Biochemist: The target is a DUF4160 domain-containing protein from Bacteroidota: MPTLFIIFGLRFYFYADEHLPIHIHIENGDGRAKINIDPIKTVYNKGIKPQDIKKAIRIIETYQDEIIEKWNEFHGE

The starting antibody Fv, each chain numbered sequentially, is: VH: EVQLVESGGGLVQPGGSLRLSCAASGFNFYRYIINWVRQAPGKGLEWVSWILLALDIIYYADSVKGRFTISRDNAKNSLSLQMNSLRDEDTAVYYCARNLRVVGGSGMDVWGQGTTVTVSS VL: DIQMTQSPSSVSASVGDRVTITCRASQGIENSLAWYQQKPGKAPKFLIYAASNLESGVPSRFSGSGSGTDFTLTISSLQPEDFATYYCLQDWGTLYTFGGGTKVEIK

Backbone model:
Amino acid sequence: MPTLFIIFGLRFYFYADEHLPIHIHIENGDGRAKINIDPIKTVYNKGIKPQDIKKAIRIIETYQDEIIEKWNEFHGE
Amino acid sequence: EVQLVESGGGLVQPGGSLRLSCAASGFNFYRYIINWVRQAPGKGLEWVSWILLALDIIYYADSVKGRFTISRDNAKNSLSLQMNSLRDEDTAVYYCARNLRVVGGSGMDVWGQGTTVTVSS
Amino acid sequence: DIQMTQSPSSVSASVGDRVTITCRASQGIENSLAWYQQKPGKAPKFLIYAASNLESGVPSRFSGSGSGTDFTLTISSLQPEDFATYYCLQDWGTLYTFGGGTKVEIK
Repeated sequence: MPTLFIIFGLRFYFYADEHLPIHIHIENGDGRAKINIDPIKTVYNKGIKPQDIKKAIRIIETYQDEIIEKWNEFHGE
Repeated sequence: EVQLVESGGGLVQPGGSLRLSCAASGFNFYRYIINWVRQAPGKGLEWVSWILLALDIIYYADSVKGRFTISRDNAKNSLSLQMNSLRDEDTAVYYCARNLRVVGGSGMDVWGQGTTVTVSS
Repeated sequence: DIQMTQSPSSVSASVGDRVTITCRASQGIENSLAWYQQKPGKAPKFLIYAASNLESGVPSRFSGSGSGTDFTLTISSLQPEDFATYYCLQDWGTLYTFGGGTKVEIK
């Protein structure tokens, strides 16, 4: 499961899971979350604080192009 | 090629000020975390600060907070570290260093050669 | 702040020895740990990222392991060019922290 980013104590990574829509997983010491990329939308949040999700979304918004590129490289699309 | 080059080091008296520069080339400087790291003579590495320009985010170590300020030089592909109210313990070689990834790190992969700051009466 | 406790502070070793250096974080940092080698008068050289991945051009005798709080750098067979000071770095938190360093000296 490749890690894309680590910032604000948050780890942004992909599962080996290949299903669409394009999404990224977020985790820290408080919990984990799943966020779709296009459009950007929180699918679920299990314990990550609201301010940390907000930071995560800012990172995803700023680097959306790189996330999509890495998804396609990892999942063969 | 990816490069970072520090400049602006020198000798300064306690209570004085000094401005360091970190010039970047060969990568999208705006999208990477850039750090300042220092090393006092005979001592270990100490992280000082980082900036991520793409998100307008800056953090400082407690030991320098309120005295040091990172800013961008808009006319150049470079960062400045303004150091005010300098103390003897600020004597060090100052490095700038880039994080390995565009956002979020697994270490600092590119380092400058360093610039020396000496604070003494 | 996340504290990094690096040990030992120094080690005397001979060429061919296996050298093990450890870093312990005061809280979980997952795999957000890097290792550096530094020789006198030089900038640190990047060795290992994400706890266990060798940087390009780093000899395979270097290896890193660990996750969470306990991390290890191992040199499987020490070479003359490996006498240096080694540092770990955590960059999980907002504020980054280096370990105190380990000086590897010739015995």

Structural biologist: Every structure and outcome here is a model's prediction rather than an experimental measurement.

Biochemist: Suppose heavy R31->I and heavy R101->Y are present. Heavy R31 lies against target Y63 and pairs with target D65, while heavy R101 hydrogen-bonds to target T3's backbone. Is this a poorer binder?

Structural biologist: Yes, a poorer one is predicted. No reliable pose emerges, so I can only infer that one or both arginines are missed.

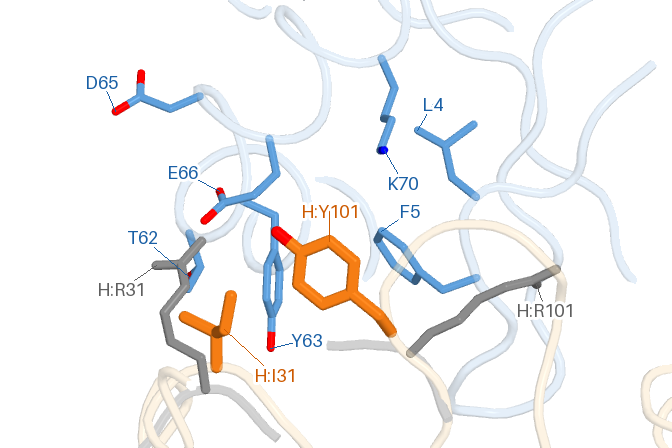
Heavy R31->I and R101->Y near target L4, F5, T62, Y63, D65, E66 and K70, with old side chains gray, new ones orange and target residues blue. Here and below, any dashes link polar atoms that lie close in one sampled model; a bond that most other predictions lack is treated as absent in the text.

Biochemist: Heavy G105->K replaces a glycine whose backbone hydrogen-bonds to that of target I6. What is the predicted effect on binding?

Structural biologist: Decline. The antibody's placement becomes uncertain; a long, charged side chain may fit badly so near the target's strand.

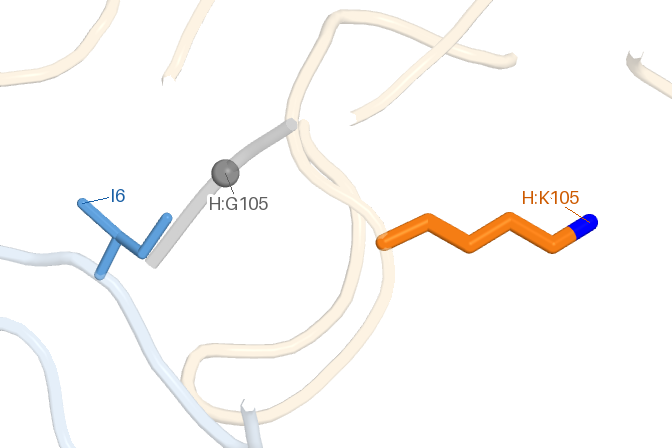
Heavy G105->K, overlaid on the baseline pose, beside target I6.

Biochemist: Light E30->D shortens an acid that pairs with target R11 and sits near target E27. Would this mutant bind less well than the baseline, our best design so far?

Structural biologist: No, about as well in the prediction, so the baseline stays. Aspartate keeps the salt bridge, which probably suffices in this pose.

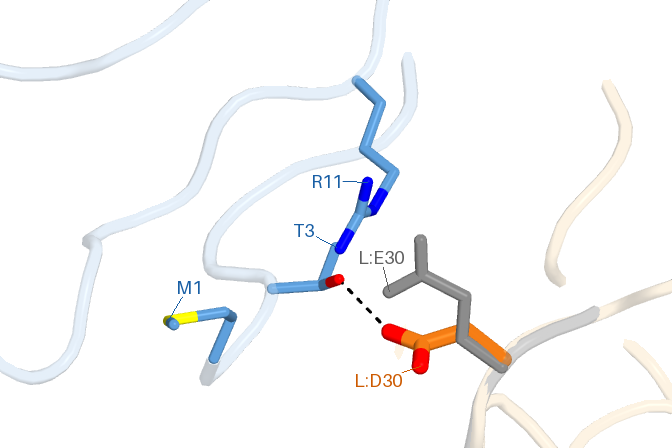
Light E30->D with target M1, T3 and R11, the old binder overlaid on the new pose.

Biochemist: Take heavy L55->R with light D91->G. The leucine touches target T62 and bonds through its backbone to target R58; the aspartate grazes target I6. Is affinity expected to increase?

Structural biologist: No; a decrease is expected, with no dependable structure. Arginine might be repelled by target R58, but either substitution could be responsible.

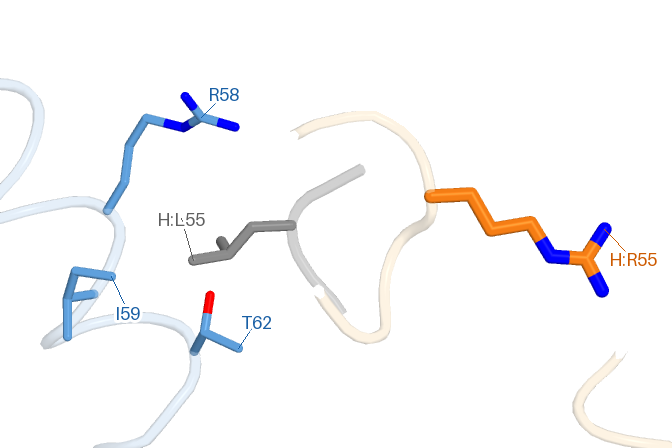
Heavy L55->R, overlaid on the baseline pose, near target R58, I59 and T62.

Biochemist: Heavy A54->T and heavy G105->I alter an alanine brushing target T62 and Y63, and the glycine bonded to target I6. True or false: they boost affinity.

Structural biologist: False; predicted affinity goes down, and the pose is unresolved. Branched isoleucine may crowd the strand, though threonine could contribute.

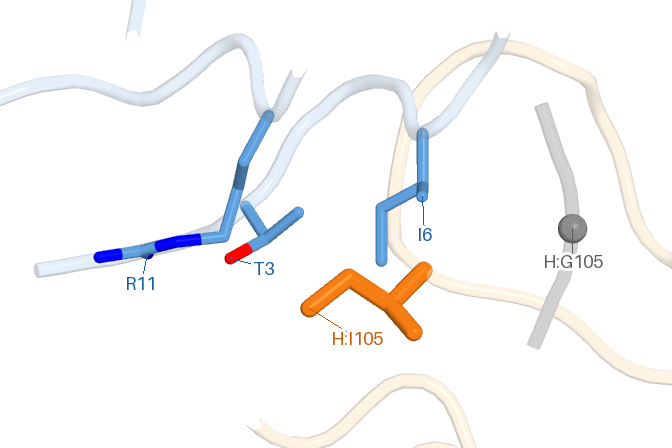
Heavy G105->I, overlaid on the baseline pose, near target T3, I6 and R11.

Biochemist: Suppose CDR-H3 carries heavy V102->N and G104->F. The valine rests against target Y63 and E66, and the glycine pairs backbones with target I6. Does binding suffer?

Structural biologist: Yes, modelled binding is far poorer, with no convincing pose. Asparagine may sacrifice nonpolar contact, and phenylalanine may obstruct the backbone pairing.

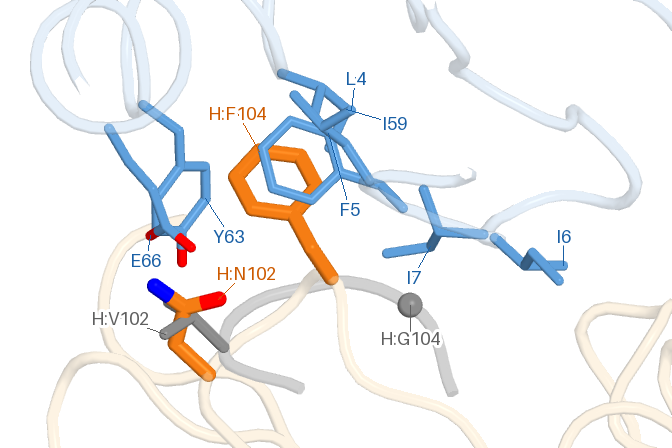
Heavy G104->F and V102->N, overlaid on the baseline pose, near target L4 through I7, I59, Y63 and E66.

Biochemist: Heavy V102->L changes that same valine, alongside light S32->E, where serine skims target I6. A verdict on the predicted binding consequence?

Structural biologist: None. Leucine keeps the valine's partners and glutamate reaches target I6. The backbone bond to I6 passes from heavy G104 to V103, while light W92 loses target G9 and L10 contacts. Gains and losses may cancel.

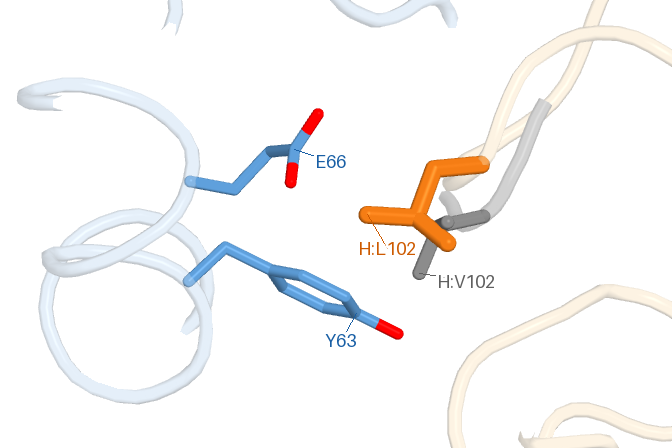
Heavy V102->L beside target Y63 and E66.

Biochemist: Heavy A54->V and V102->I enlarge the alanine near target T62 and the valine on target Y63 and E66. Would this mutant bind less well?

Structural biologist: No, computed binding is about level, so neither is kept. Heavy V54 meets target T62 and isoleucine retains the old contacts, though light W92 again loses the same two. Heavy 102 apparently tolerates different aliphatic shapes.

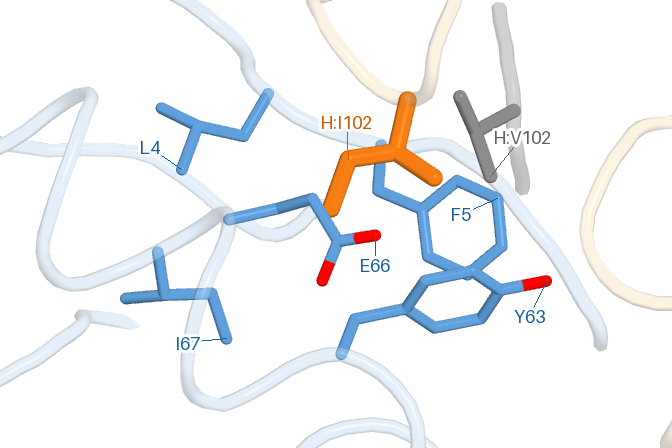
Heavy V102->I among target L4, F5, Y63, E66 and I67.

Biochemist: Heavy G105->P returns to the glycine that bonds with target I6's backbone. Is it expected to increase affinity?

Structural biologist: Yes, an increase is expected, and this becomes the baseline. Proline only grazes target T3 and L4, but the pose shifts. Heavy L52 and L55 gain target Y63, and heavy A54 takes over L55's bond to target R58. Heavy R101 leaves target T3, and heavy V103 leaves target I7. Unlike lysine or isoleucine, proline locks its backbone, perhaps holding CDR-H3 in a shape suited to this new seating.

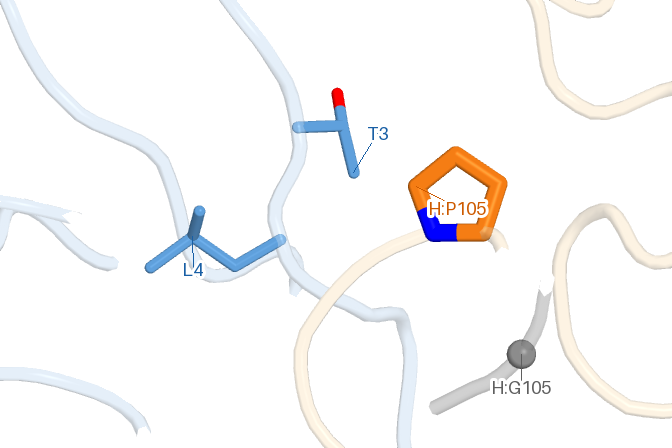
Heavy G105->P with target T3 and L4, the old binder overlaid on the new pose.

Biochemist: Consider heavy R31->V with heavy L55->W. The arginine now engages target T62, Y63 and D65; the leucine covers target I59, T62 and Y63. True or false: affinity rises.

Structural biologist: False; predicted affinity falls sharply. Valine keeps only a backbone bond to target Y63. Tryptophan reaches target F8 and R58 but leaves Y63, and heavy A54 and D56 lose their bonds to R58. The wider coverage seemingly cannot repay the pair's lost polar contacts and tyrosine packing.

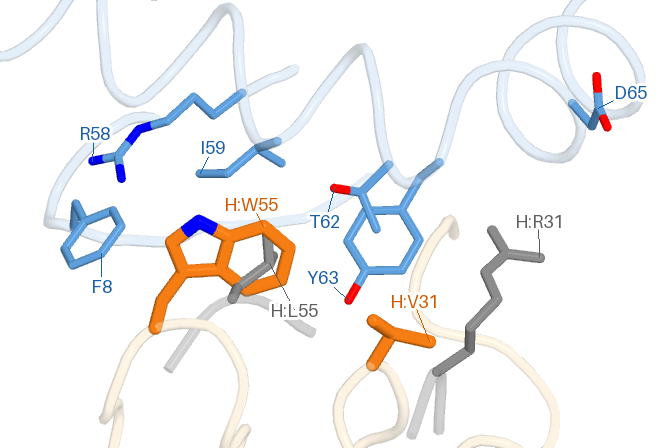
Heavy L55->W and R31->V with target F8, R58, I59, T62, Y63 and D65.

Biochemist: Suppose heavy L52->Y replaces the CDR-H2 leucine against target Y63. Is the antibody a poorer binder?

Structural biologist: Yes, much poorer by prediction. There is no trustworthy pose, but tyrosine plausibly takes too much room against the helix.

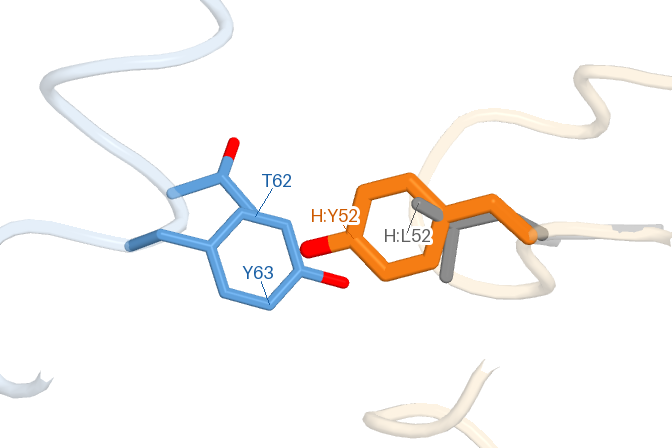
Heavy L52->Y, overlaid on the baseline pose, beside target T62 and Y63.

Biochemist: Light E30->T removes the glutamate that now hydrogen-bonds to target T3 and pairs with target R11. The predicted consequence?

Structural biologist: Decline. It is steep, and the complex cannot be placed reliably. Since aspartate is tolerated in the earlier pose, the negative charge probably matters.

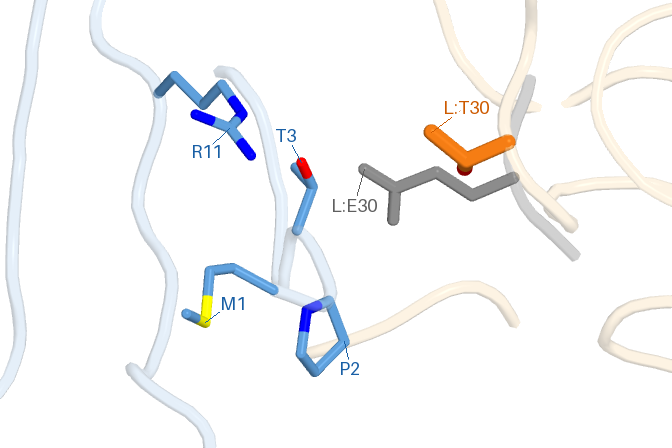
Light E30->T near target M1, P2, T3 and R11.

Biochemist: Heavy R101->N comes with light T94->S. The arginine now sits near target K70, and the threonine just reaches target I6. Would this mutant bind less well than the baseline?

Structural biologist: No, it is predicted to bind better, and both substitutions carry forward. Neither new residue holds a lasting contact, while heavy R31 switches its salt bridge from target D65 to E66. Less repulsion from target K70 is a plausible reason, though serine's share is unknown.

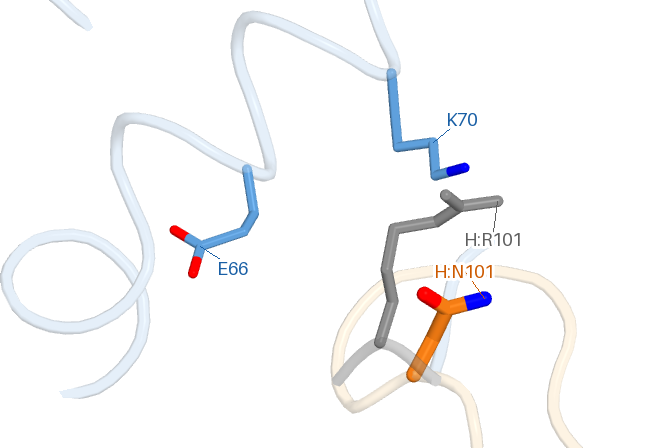
Heavy R101->N near target E66 and K70.

Biochemist: Heavy Y30->E and light S32->F replace residues with no persistent target contact. Is higher affinity expected?

Structural biologist: Yes, an increase is expected, and both join the baseline. The glutamate brushes target Y63 and the phenylalanine rests on target T3, although heavy V103 loses target Y63. The ring may bury extra surface at the target's N-terminus, but neither substitution appears alone.

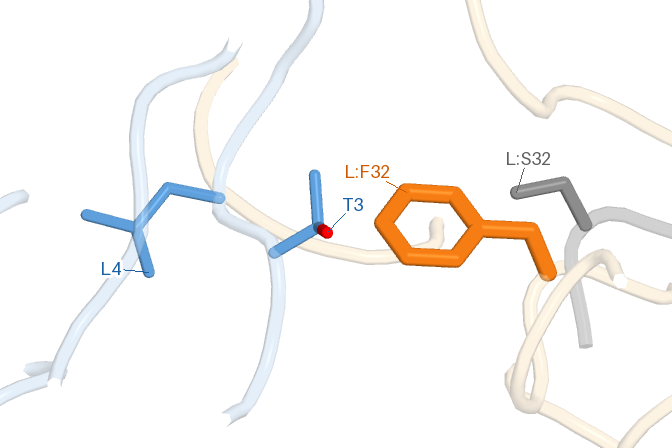
Light S32->F beside target T3 and L4.

Biochemist: Take heavy R31->K and light G93->E. The arginine contacts target T62, Y63 and E66; the glycine skims target I6. True or false: they boost affinity.

Structural biologist: False; computed affinity goes down. Lysine preserves the arginine's contacts and glutamate meets target I6. However, heavy Y59 and light S94 lose hydrogen bonds to the backbones of target F8 and I6, respectively, and heavy L55 leaves target R58. Those losses may explain the drop.

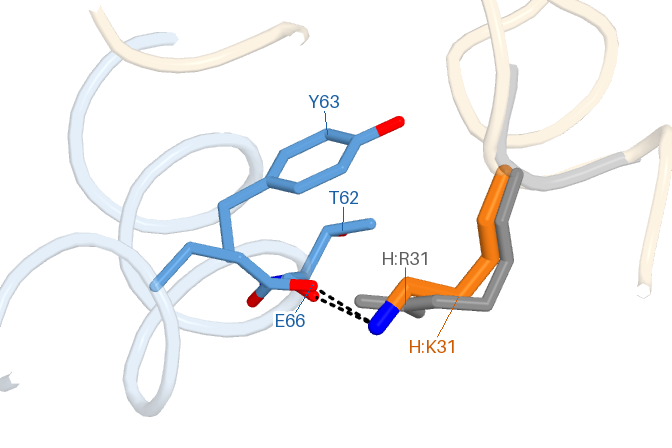
Heavy R31->K with target T62, Y63 and E66.

Biochemist: Suppose heavy L52->Y and light G93->V come together, replacing the leucine on target Y63 and the glycine beside target I6. Is binding poorer?

Structural biologist: Yes, far poorer in the prediction, with no settled pose. The tyrosine alone is similarly damaging in an earlier baseline, so this says little about valine.

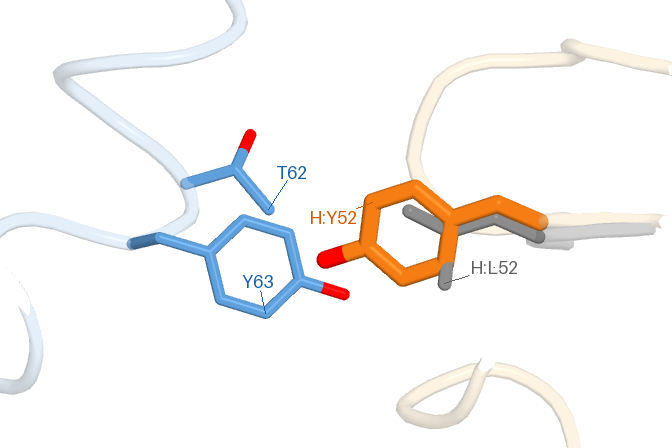
Heavy L52->Y, superimposed on the baseline pose, with target T62 and Y63.

Biochemist: Which design comes out best?

Structural biologist: The one with heavy Y30->E, R101->N and G105->P, plus light S32->F and T94->S. It has a confidently modelled interface and is predicted to bind far better than the start: VH: EVQLVESGGGLVQPGGSLRLSCAASGFNFERYIINWVRQAPGKGLEWVSWILLALDIIYYADSVKGRFTISRDNAKNSLSLQMNSLRDEDTAVYYCARNLNVVGPSGMDVWGQGTTVTVSS VL: DIQMTQSPSSVSASVGDRVTITCRASQGIENFLAWYQQKPGKAPKFLIYAASNLESGVPSRFSGSGSGTDFTLTISSLQPEDFATYYCLQDWGSLYTFGGGTKVEIK

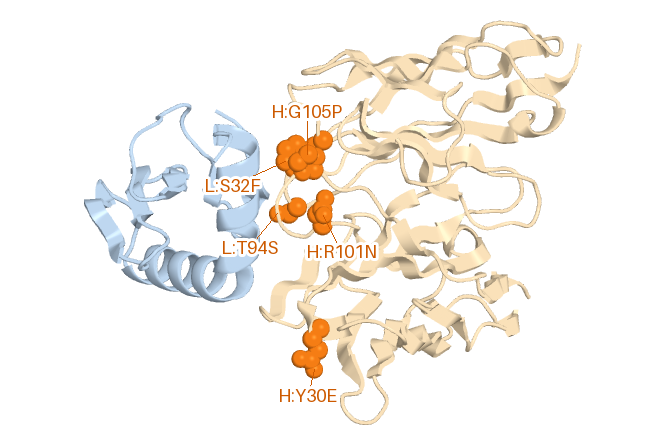
The final complex, with the target pale blue, the binder pale orange and side chains differing from the start as orange spheres.

Biochemist: So what does this target want from a binder?

Structural biologist: Along its helical face, the predictions favor moderately sized aliphatic side chains: heavy L52, L55 and V102 around target Y63, with heavy V103 spanning helix and strand. Complementary charges flank them, heavy R31 with target E66 and heavy D56 with target R58.

Along the N-terminal strand, they favor close backbone pairing by heavy G104, with proline next door. Heavy I57 and light W92 supply packing, heavy Y59 and light S94 bond to the target's backbone, and an acid at light 30 meets target R11. A neutral heavy 101 and an aromatic light 32 look useful, though only paired substitutions support them.

The clearest things to avoid are tyrosine at heavy 52, lysine at heavy 105 and losing the acid at light 30. Less certainly, the predictions also disfavor replacing heavy R31 or putting large side chains at heavy 55 or 104.